# Tuning an antibody Fv against a BON domain protein

Our target is a BON domain protein from Planctomycetaceae: MNKLYRVDNPHELAARVNAALRRASHEVSRNTRFQVFANQVRVSGKIGSYYQKQLAQEALKKLSPEIDVINEMTVER

Our starting Fv, with heavy (HC) and light (LC) chains each numbered sequentially: VH: QVQLQESGPGLVKPSETLSLTCTVSGFSDSSYSDHWVRQAPGKGLEWLGVIFSDGDTYYNTPFTSRLTISVDTSKNQFSLKLSSVTAADTAVYYCARFGWFNTGHWGQGTLVTVSS VL: EIVLTQSPDFQSVTPKEKVTITCRASQSVFSYLHWYQQKPDQSPKLLIKHASERDSGIPSRFSGSGSGTDFTLTINSLEAEDAATYYCQQDVYEYTTFGQGTKLEIK

The two are predicted to dock like this:
């Protein structure tokens, strides 16, 4: 079962994702990157705690229930 | 460091399928994306498609009907098949790995000539 | 459908001079813009990642700047070995794209 949902304007989704990650925390904002593929948002980066990883996840899921968030951030201290 | 090496036939006949394999060694990252990029003689770089470490694939629009990218994790390999080739598909084909921390790794490239 | 347009397409440059290459994206790529150097018969070599971060081992004469849609690669005090073709690349959208390339030759 695919959860594919195409956003009519992928540039608008990317702008919303960027803003969400920049607001999540200073550490997330500075240490992550993202890619947008259809309704999928892949986020990666190296951060210092699972709390920071959860902040990023929650910020992205709030954008839309139709967005498939693939959180590939790694926690390293 | 991550090392990539392309392998496959250098000559392919028109209408047949071009098939290449990229062998990856020295990998330590848990998250990455593996890409195929080609360069026609005297031309720029053309991205073909990607396979992510979780197996998802995406193809450049002109190639969606002809291109398949797959992975064999047991051999640390990913591959390209491009069907129905013409002389326009003659190019150097590169495999590459892009990631946040360990990015910008390219194979040496392999020339594939489409000719009768 | 992101188009990266580089300028100039070609430049013949005297050693020791400063060289500036620009890359303009048709839509914002934020800071996810990378610069590669490619010499004849070689694979591309990463110079600058994420707009401004030099890759390991890249000489300090190479620098990058910009965000959003306008990006610049600068080579301070050009060396003969810098004769090559330079490409910008974005990787934020569902497909990556490359600029058309800028060829530098030494006078």
């Amino acid at each position: 079962m695919n959860k594919l949902y195409r956003v009519d304007n992928p540039h608008e989704l990317a702008a919303r994702v960027n803003a969400a990650l920049r607001r999540a925390s200073h550490e997330v904002s500075r240490n992550t990157r993202f890619q947008v593929f259809a309704n999928q948002v892949r986020v990666s980066g190296k951060i210092g705690s699972y709390y920071q990883k959860q902040l990023a996840q929650e910020a992205l899921k709030k954008l839309s229930p139709e967005i498939d968030v693939i959180n590939e951030m790694t926690v390293e201290r | 460091q991550v090392q990539l090496q392309e392998s496959g036939p250098g000559l392919v006949k028109p209408s047949e399928t071009l098939s290449l394999t990229c062998t990856v060694s020295g990998f330590s990252d848990s998250s990455y994306s593996d890409h195929w990029v080609r360069q026609a003689p005297g031309k720029g770089l053309e991205w073909l498609g990607v396979i992510f470490s979780d197996g998802d694939t995406y193809y450049n629009t002109p190639f969606t009907s002809r291109l398949t990218i797959s992975v064999d994790t047991s051999k640390n390999q990913f591959s390209l098949k491009l069907s129905s080739v013409t002389a326009a598909d003659t190019a150097v084909y590169y495999c590459a790995r892009f990631g946040w921390f360990n990015t910008g790794h390219w194979g040496q490239g392999t020339l594939v000539t489409v000719s009768s | 459908e992101i188009v990266l347009t580089q300028s100039p397409d070609f430049q013949s440059v005297t050693p020791k001079e400063k060289v500036t290459i620009t890359c303009r994206a048709s839509q914002s790529v934020f800071s996810y813009l990378h610069w590669y150097q490619q010499k004849p018969d070689q694979s591309p070599k990463l110079l600058i990642k994420h707009a401004s971060e030099r890759d390991s081992g890249i000489p300090s004469r190479f620098s990058g700047s910009g965000s959003g849609t306008d990006f610049t690669l600068t080579i301070n005090s050009l060396e003969a070995e810098d004769a090559a073709t330079y490409y910008c690349q974005q990787d934020v959208y569902e497909y990556t794209t490359f600029g058309q390339g800028t060829k530098l030759e030494i006078k």

Every structure and every shift in binding we discuss comes from computation, and none has been measured.

## 1. HC W100Y/F101H

We begin in CDR-H3, where W100 rests against target T32, R33 and G45, and F101 against target K46. With both rings replaced, we expect a much weaker binder. The variant has no reliable placement on the target. Smaller, more polar rings may pack less well, but we cannot tell which mutation matters. The starting design remains our reference, the design to beat.

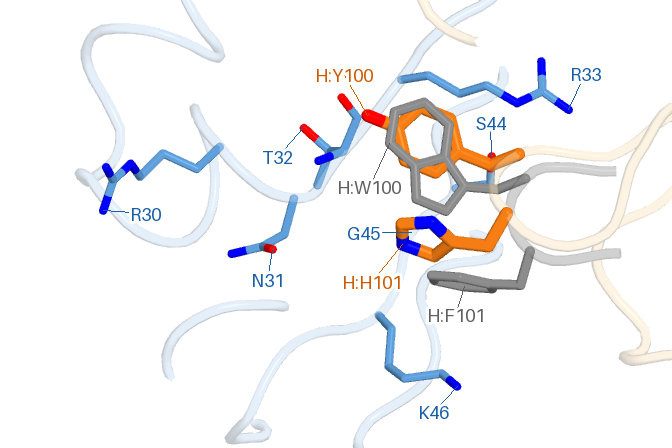
HC W100Y/F101H laid onto the earlier pose near target T32, R33, G45 and K46, with old side chains gray, new ones orange and target residues blue. In every panel, a dashed line is a polar contact in that particular model; only those that persist from model to model count as bonds in the text.

## 2. LC V92L/E94L

Now to CDR-L3. V92 touches target F34, E94 touches target F37 and hydrogen-bonds to the A38 backbone, and both pair their backbones with target V36.

The double leucine is expected to be a stronger binder and becomes the reference. The backbone pairing and ring contacts survive, though the A38 bond goes. LC E53 gains a salt bridge to target R33, and LC Y93 a hydrogen bond to target H11. Leucines plausibly suit this strand's aromatic surface.

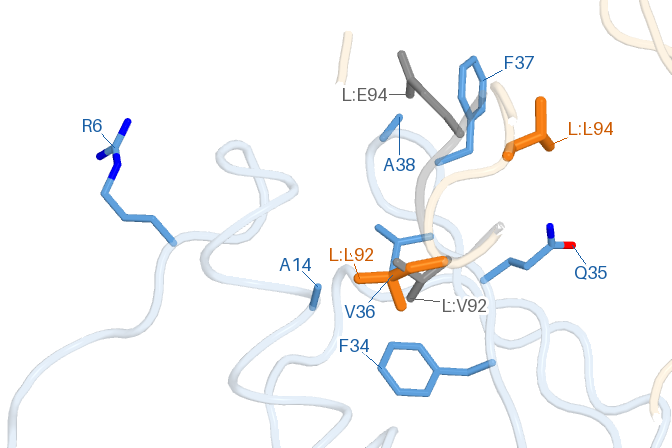
LC V92L/E94L beside target F34, V36, F37 and A38.

## 3. HC F52Y/LC L92Y

Next we introduce two tyrosines. HC F52 lies against target R42, while LC L92 meets target F34 and the V36 backbone. The prediction is a far weaker binder, with no dependable structure to inspect. Extra bulk or a buried hydroxyl could be responsible at either site.

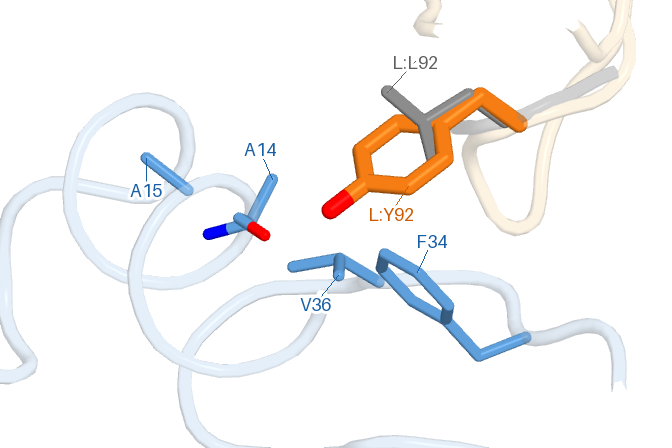
LC L92Y laid onto the earlier pose near target A14, F34 and V36.

## 4. LC F30L/L94G

Here two side chains shrink. F30 covers target A14, A15 and N18 on a helix, plus F34, and L94 touches target F37 while pairing with V36.

Predicted binding is about unchanged, so we keep the reference. L30 retains N18 and F34, G94 retains the backbone bond, and LC L92 picks up target A14. The backbone at position 94 may matter more than its side chain.

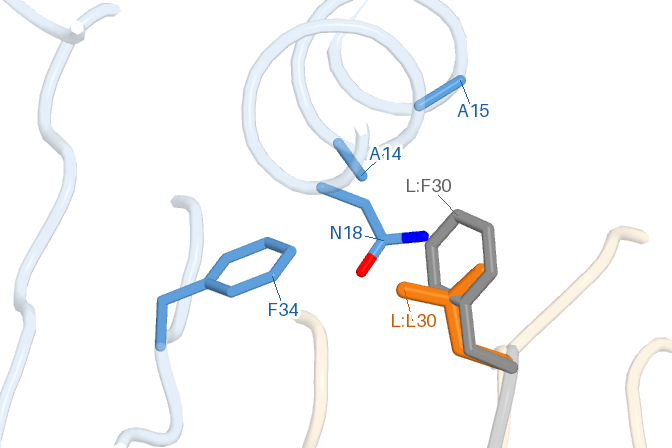
LC F30L beside target A14, A15, N18 and F34.

## 5. HC D54Y/LC Y95W

HC D54 forms a salt bridge with target R42 but also sits near the negative target E72. LC Y95 leans on target F37.

This pair is expected to make a weaker binder. Y54 lies against target I70 and E72, and W95 still meets F37, but R42 loses its bridges to both HC 54 and HC D56. The new packing probably fails to repay those charge pairs.

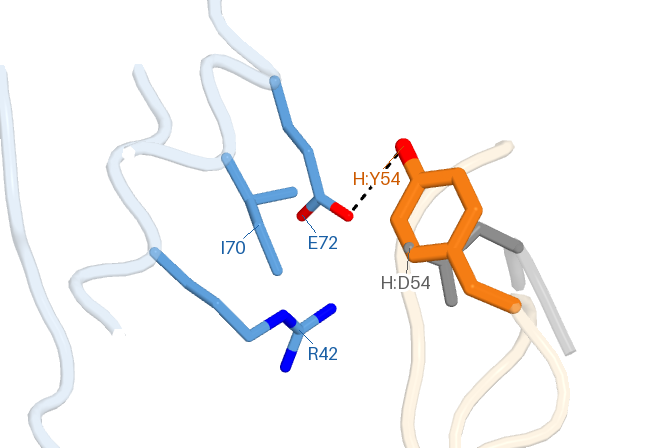
HC D54Y beside target R42, I70 and E72.

## 6. HC F52M/Y58S

What happens if we remove two CDR-H2 rings? F52 contacts target R42, while Y58 contacts target F37 and hydrogen-bonds to target Q40.

We expect a much weaker binder. M52 still reaches R42 and S58 still reaches F37, but the Q40 bond is gone, and LC Y93 stops packing against target H11. Broad, rigid rings may fill this region better.

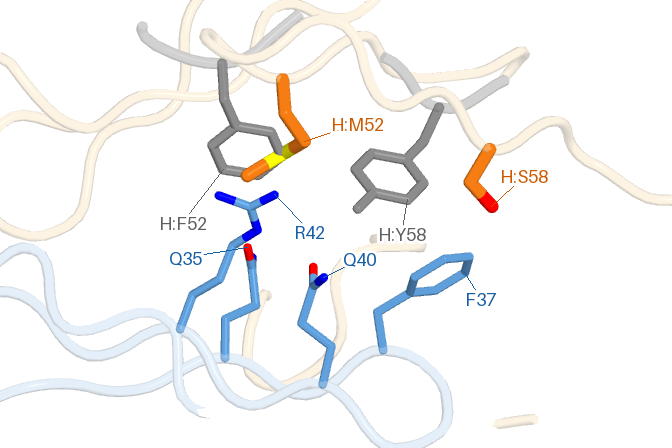
HC F52M/Y58S beside target F37, Q40 and R42.

## 7. HC W100Y/LC Y93L

In the current reference, HC W100 sits on target S44 and G45. LC Y93 touches target P10, H11, A14 and V36, with a hydrogen bond to H11.

A weaker binder is predicted. Y100 contacts target R33 and S44, L93 keeps only its packing with H11, and HC S31 loses its hydrogen bond to target E72. Reduced coverage of the helix is a likely cost, though the mutations are not tested separately.

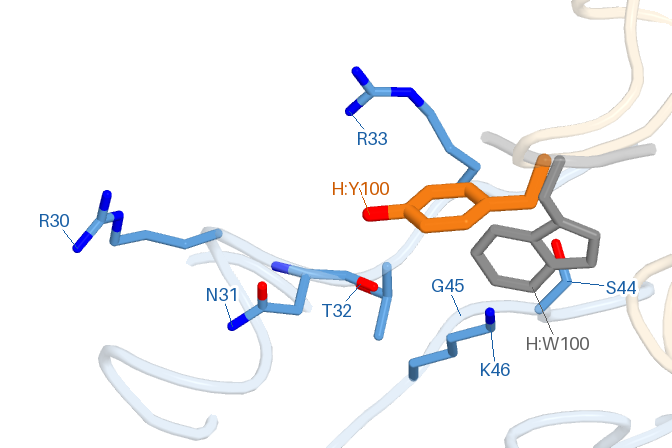
HC W100Y beside target R33, S44 and G45.

## 8. HC D56R/F101R

This step brings in two arginines. D56 forms a salt bridge with target R42, and F101 rests on target G45 and K46.

The variant is expected to be a stronger binder, and we carry both mutations forward. Despite lying near the positive R42, R56 bridges to target D68 and packs against target I70. R101 has no lasting target contact, and target R33 switches its salt bridge from LC E53 to LC D91. The longer reach at 56 is an appealing explanation, but R101 could contribute indirectly.

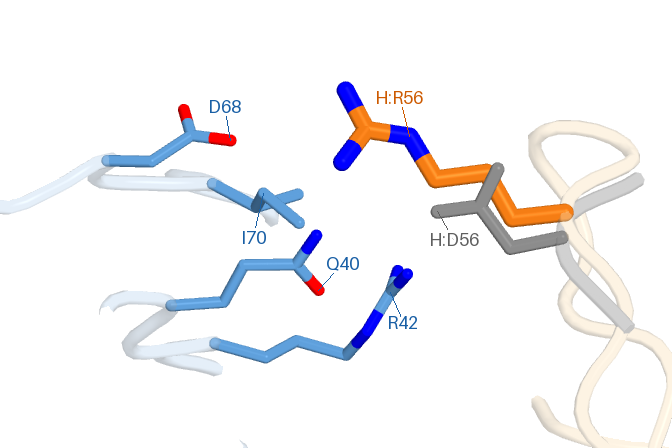
HC D56R beside target R42, D68 and I70.

## 9. HC F52D/LC H50R

Now we add opposite charges. HC F52 lies against target R42, and LC H50 only grazes target R33.

We expect a weaker binder than the reference. D52 does form a salt bridge with R42, and R50 bonds to the target T32 backbone. However, HC R56 leaves target D68 and I70 for Q40, which loses its bond to HC Y58. The new polar contacts seem to come at the expense of a better arrangement.

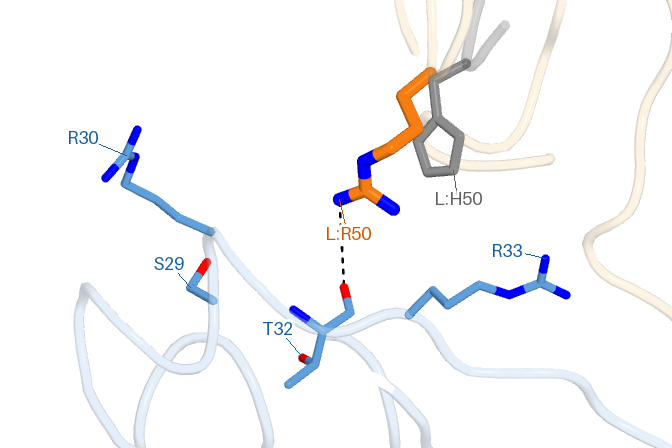
LC H50R beside target R30, T32 and R33.

## 10. LC Y32M/D91Q

Y32 packs against target R33 and F34 and hydrogen-bonds to the F34 backbone. D91 has a salt bridge with R33 and backbone hydrogen bonds to target R33 and Q35.

Replacing both is predicted to give a far weaker binder, whose position on the target is uncertain. Losing the ring, hydroxyl and negative charge together may loosen the hold on this strand.

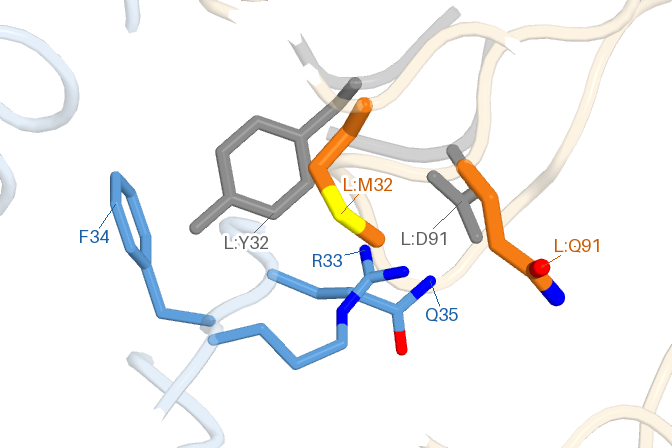
LC Y32M/D91Q laid onto the earlier pose near target R33, F34 and Q35.

## 11. LC Q27L/Y93Q

Back at the helix, Q27 touches target H11, while Y93 covers target P10, H11 and A14 and bonds to H11.

The expected result is a weaker binder. L27 maintains its contact, but Q93 gives up the helix and makes a backbone hydrogen bond to target Q35. As in step 7, we suspect the missing ring at 93.

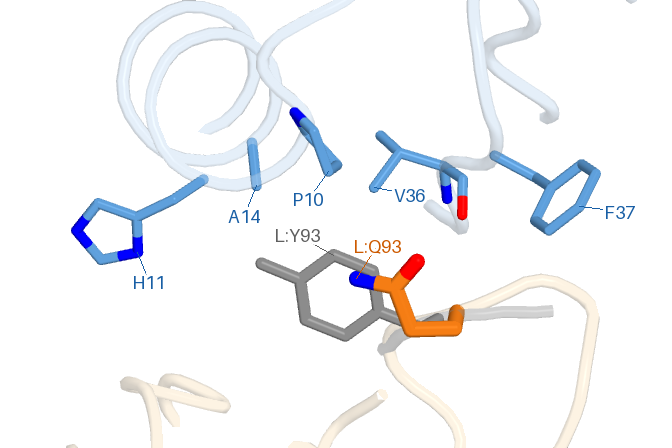
LC Y93Q beside target P10, H11 and A14.

## 12. LC Y32R/Y95T

Here we replace two tyrosines: Y32, on target R33 and F34, and Y95, on target F37.

This variant is expected to be a much weaker binder. T95 still touches F37, but R32 shifts to target Q35 and loses the F34 backbone bond. Target R33 trades LC D91 for LC E53. A positive charge beside R33 is probably a poor substitute for tyrosine's packing and hydrogen bond.

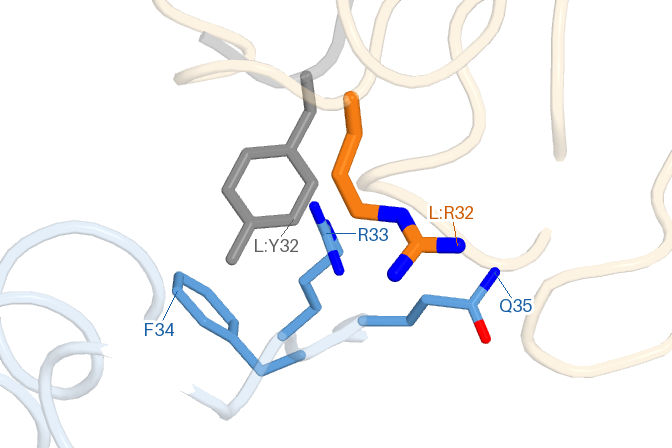
LC Y32R beside target R33, F34 and Q35.

## 13. HC S31H/W100Y

S31 hydrogen-bonds to target E72, and W100 now spreads across target N31 to R33 and S44 to K46.

We expect a comparable binder, and the reference stays. H31 packs against E72, while Y100 contacts G45 and K46 and bonds to the K46 backbone. Tyrosine therefore appears tolerable at 100, which turns suspicion toward its partner mutations in steps 1 and 7.

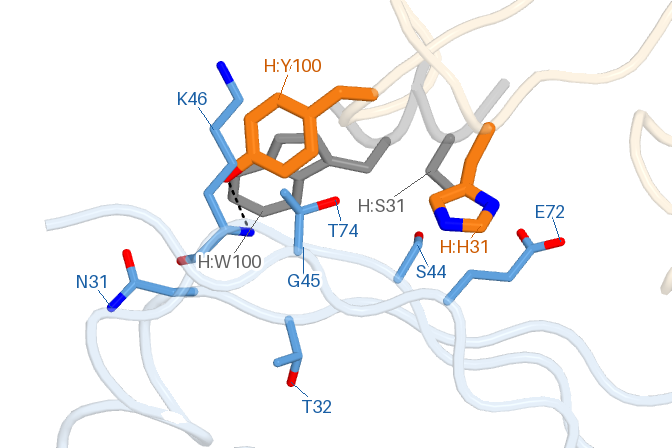
HC S31H/W100Y beside target G45, K46 and E72.

## 14. HC Y58D/W100Y

We pair the same replacement of the broadly packed W100 with a mutation of Y58, which touches target F37 and bonds to target Q40.

This time a far weaker binder is predicted. Y100 contacts target N31 to R33 and G45, and D58 touches F37 without the Q40 bond. Taken with steps 6 and 13, this points to the loss of Y58 as the likelier cause.

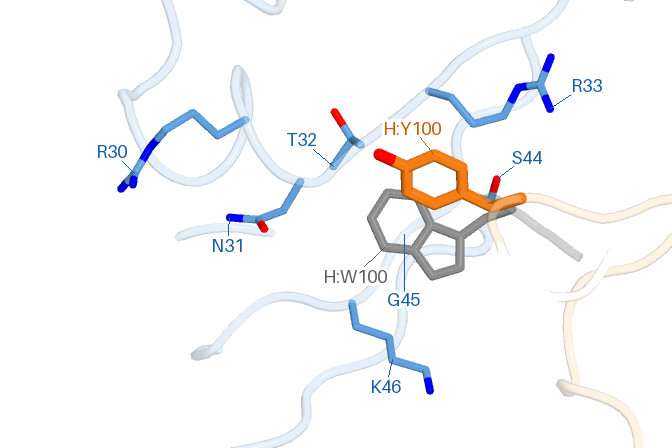
HC W100Y beside target N31, T32, R33 and G45.

## 15. HC F52D/R56V

Both residues sit by target R42: F52 packs against it, and R56 extends to target D68 and I70.

The pair is expected to yield a much weaker binder, and no trustworthy complex emerges. Valine cannot supply the D68 salt bridge, which may be part of the cost. Every variant lacking F52 has also fallen behind, though always alongside another mutation.

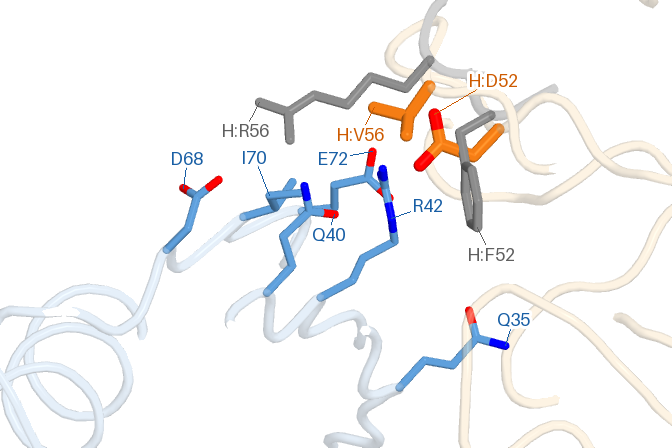
HC F52D/R56V laid onto the earlier pose near target R42, D68 and I70.

## 16. HC S31T/LC Y93F

These are conservative mutations. HC S31 bonds to target E72, and LC Y93 bonds to target H11 while covering the helix.

Expected binding is essentially level, so neither is adopted. Both hydrogen bonds disappear, but T31 packs against E72, and F93 against target P10, H11, A14 and V36. Compare leucine and glutamine at 93: the ring appears to matter more than the hydroxyl.

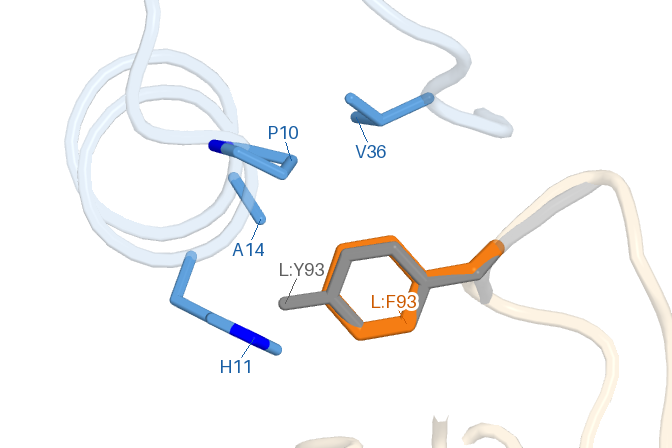
LC Y93F beside target P10, H11, A14 and V36.

## 17. HC S31V/LC S31D

Each chain has a serine at 31. The HC serine bonds to target E72, while the LC serine has no consistent target contact.

We expect a stronger binder, and this becomes the reference. HC V31 packs against E72, LC D31 forms a salt bridge with target R33, and LC H50 settles against R33 too. Since histidine and threonine at HC 31 also touched E72 without a net gain, the new bridge is the likelier contributor, though it is never tested alone.

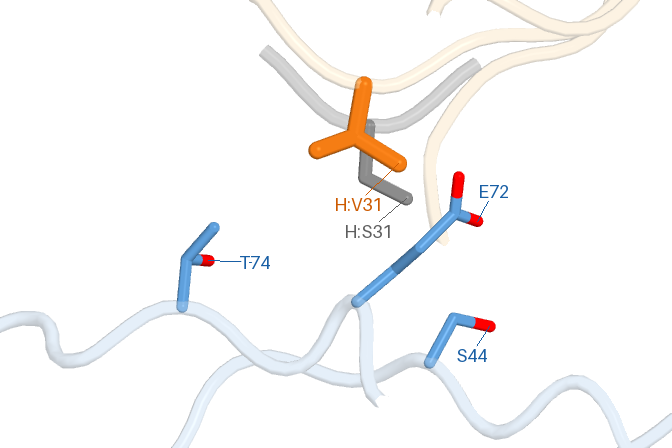
HC S31V beside target S44, E72 and T74.

## 18. HC R56G/LC Y32W

One side chain goes and another grows. HC R56 engages target D68 and I70, and LC Y32 contacts target R33 and F34, bonding to the F34 backbone.

The prediction is a much weaker binder. G56 merely brushes target R42, and W32 keeps the packing but lacks the hydrogen bond. Either loss could be responsible, and a ring alone may not suffice at LC 32.

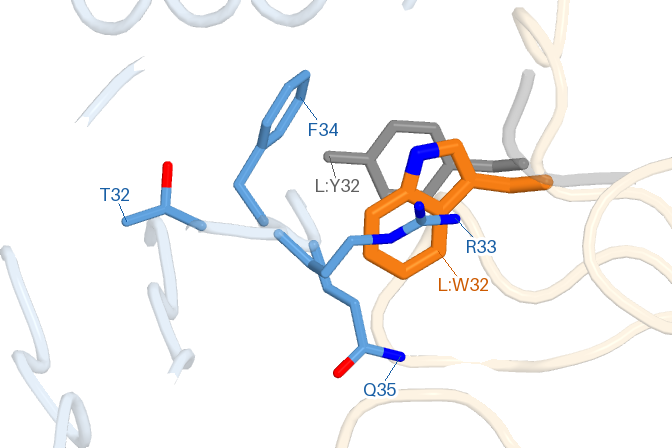
LC Y32W beside target R33, F34 and Q35.

## What this target wants

Our best design comes from step 17. It carries HC S31V/D56R/F101R and LC S31D/V92L/E94L, has a confidently modelled interface, and is expected to be a much stronger binder than the start.

Its sequence: VH: QVQLQESGPGLVKPSETLSLTCTVSGFSDSVYSDHWVRQAPGKGLEWLGVIFSDGRTYYNTPFTSRLTISVDTSKNQFSLKLSSVTAADTAVYYCARFGWRNTGHWGQGTLVTVSS VL: EIVLTQSPDFQSVTPKEKVTITCRASQSVFDYLHWYQQKPDQSPKLLIKHASERDSGIPSRFSGSGSGTDFTLTINSLEAEDAATYYCQQDLYLYTTFGQGTKLEIK

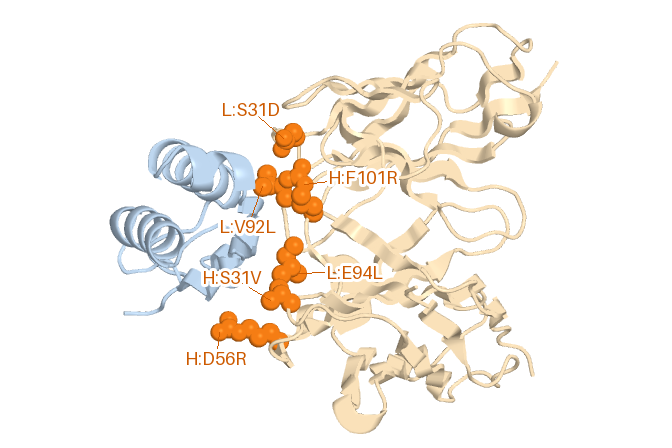
The final complex, with the target pale blue, the binder pale orange and side chains that differ from the start as orange spheres.

Because mutations come in pairs, our lessons about single positions are inferences. Along the target strand from R33 to F37, the predictions favor backbone pairing with V36 through LC 92 and 94, where leucines fit well. They also favor tyrosine at LC 32 and an acid at LC 31, facing target R33. Against the target helix, they prefer an aromatic ring at LC 93.

Around target Q40 and R42, they favor HC F52, D54 and Y58, with a long, positive side chain at HC 56 reaching target D68 and I70. HC 31, HC 100 and LC 30 look more permissive.

The predictions discourage removing the rings at HC 52, HC 58, LC 32 and LC 93, or giving up established salt bridges. A new contact, as step 9 reminds us, has to be weighed against the ones it displaces.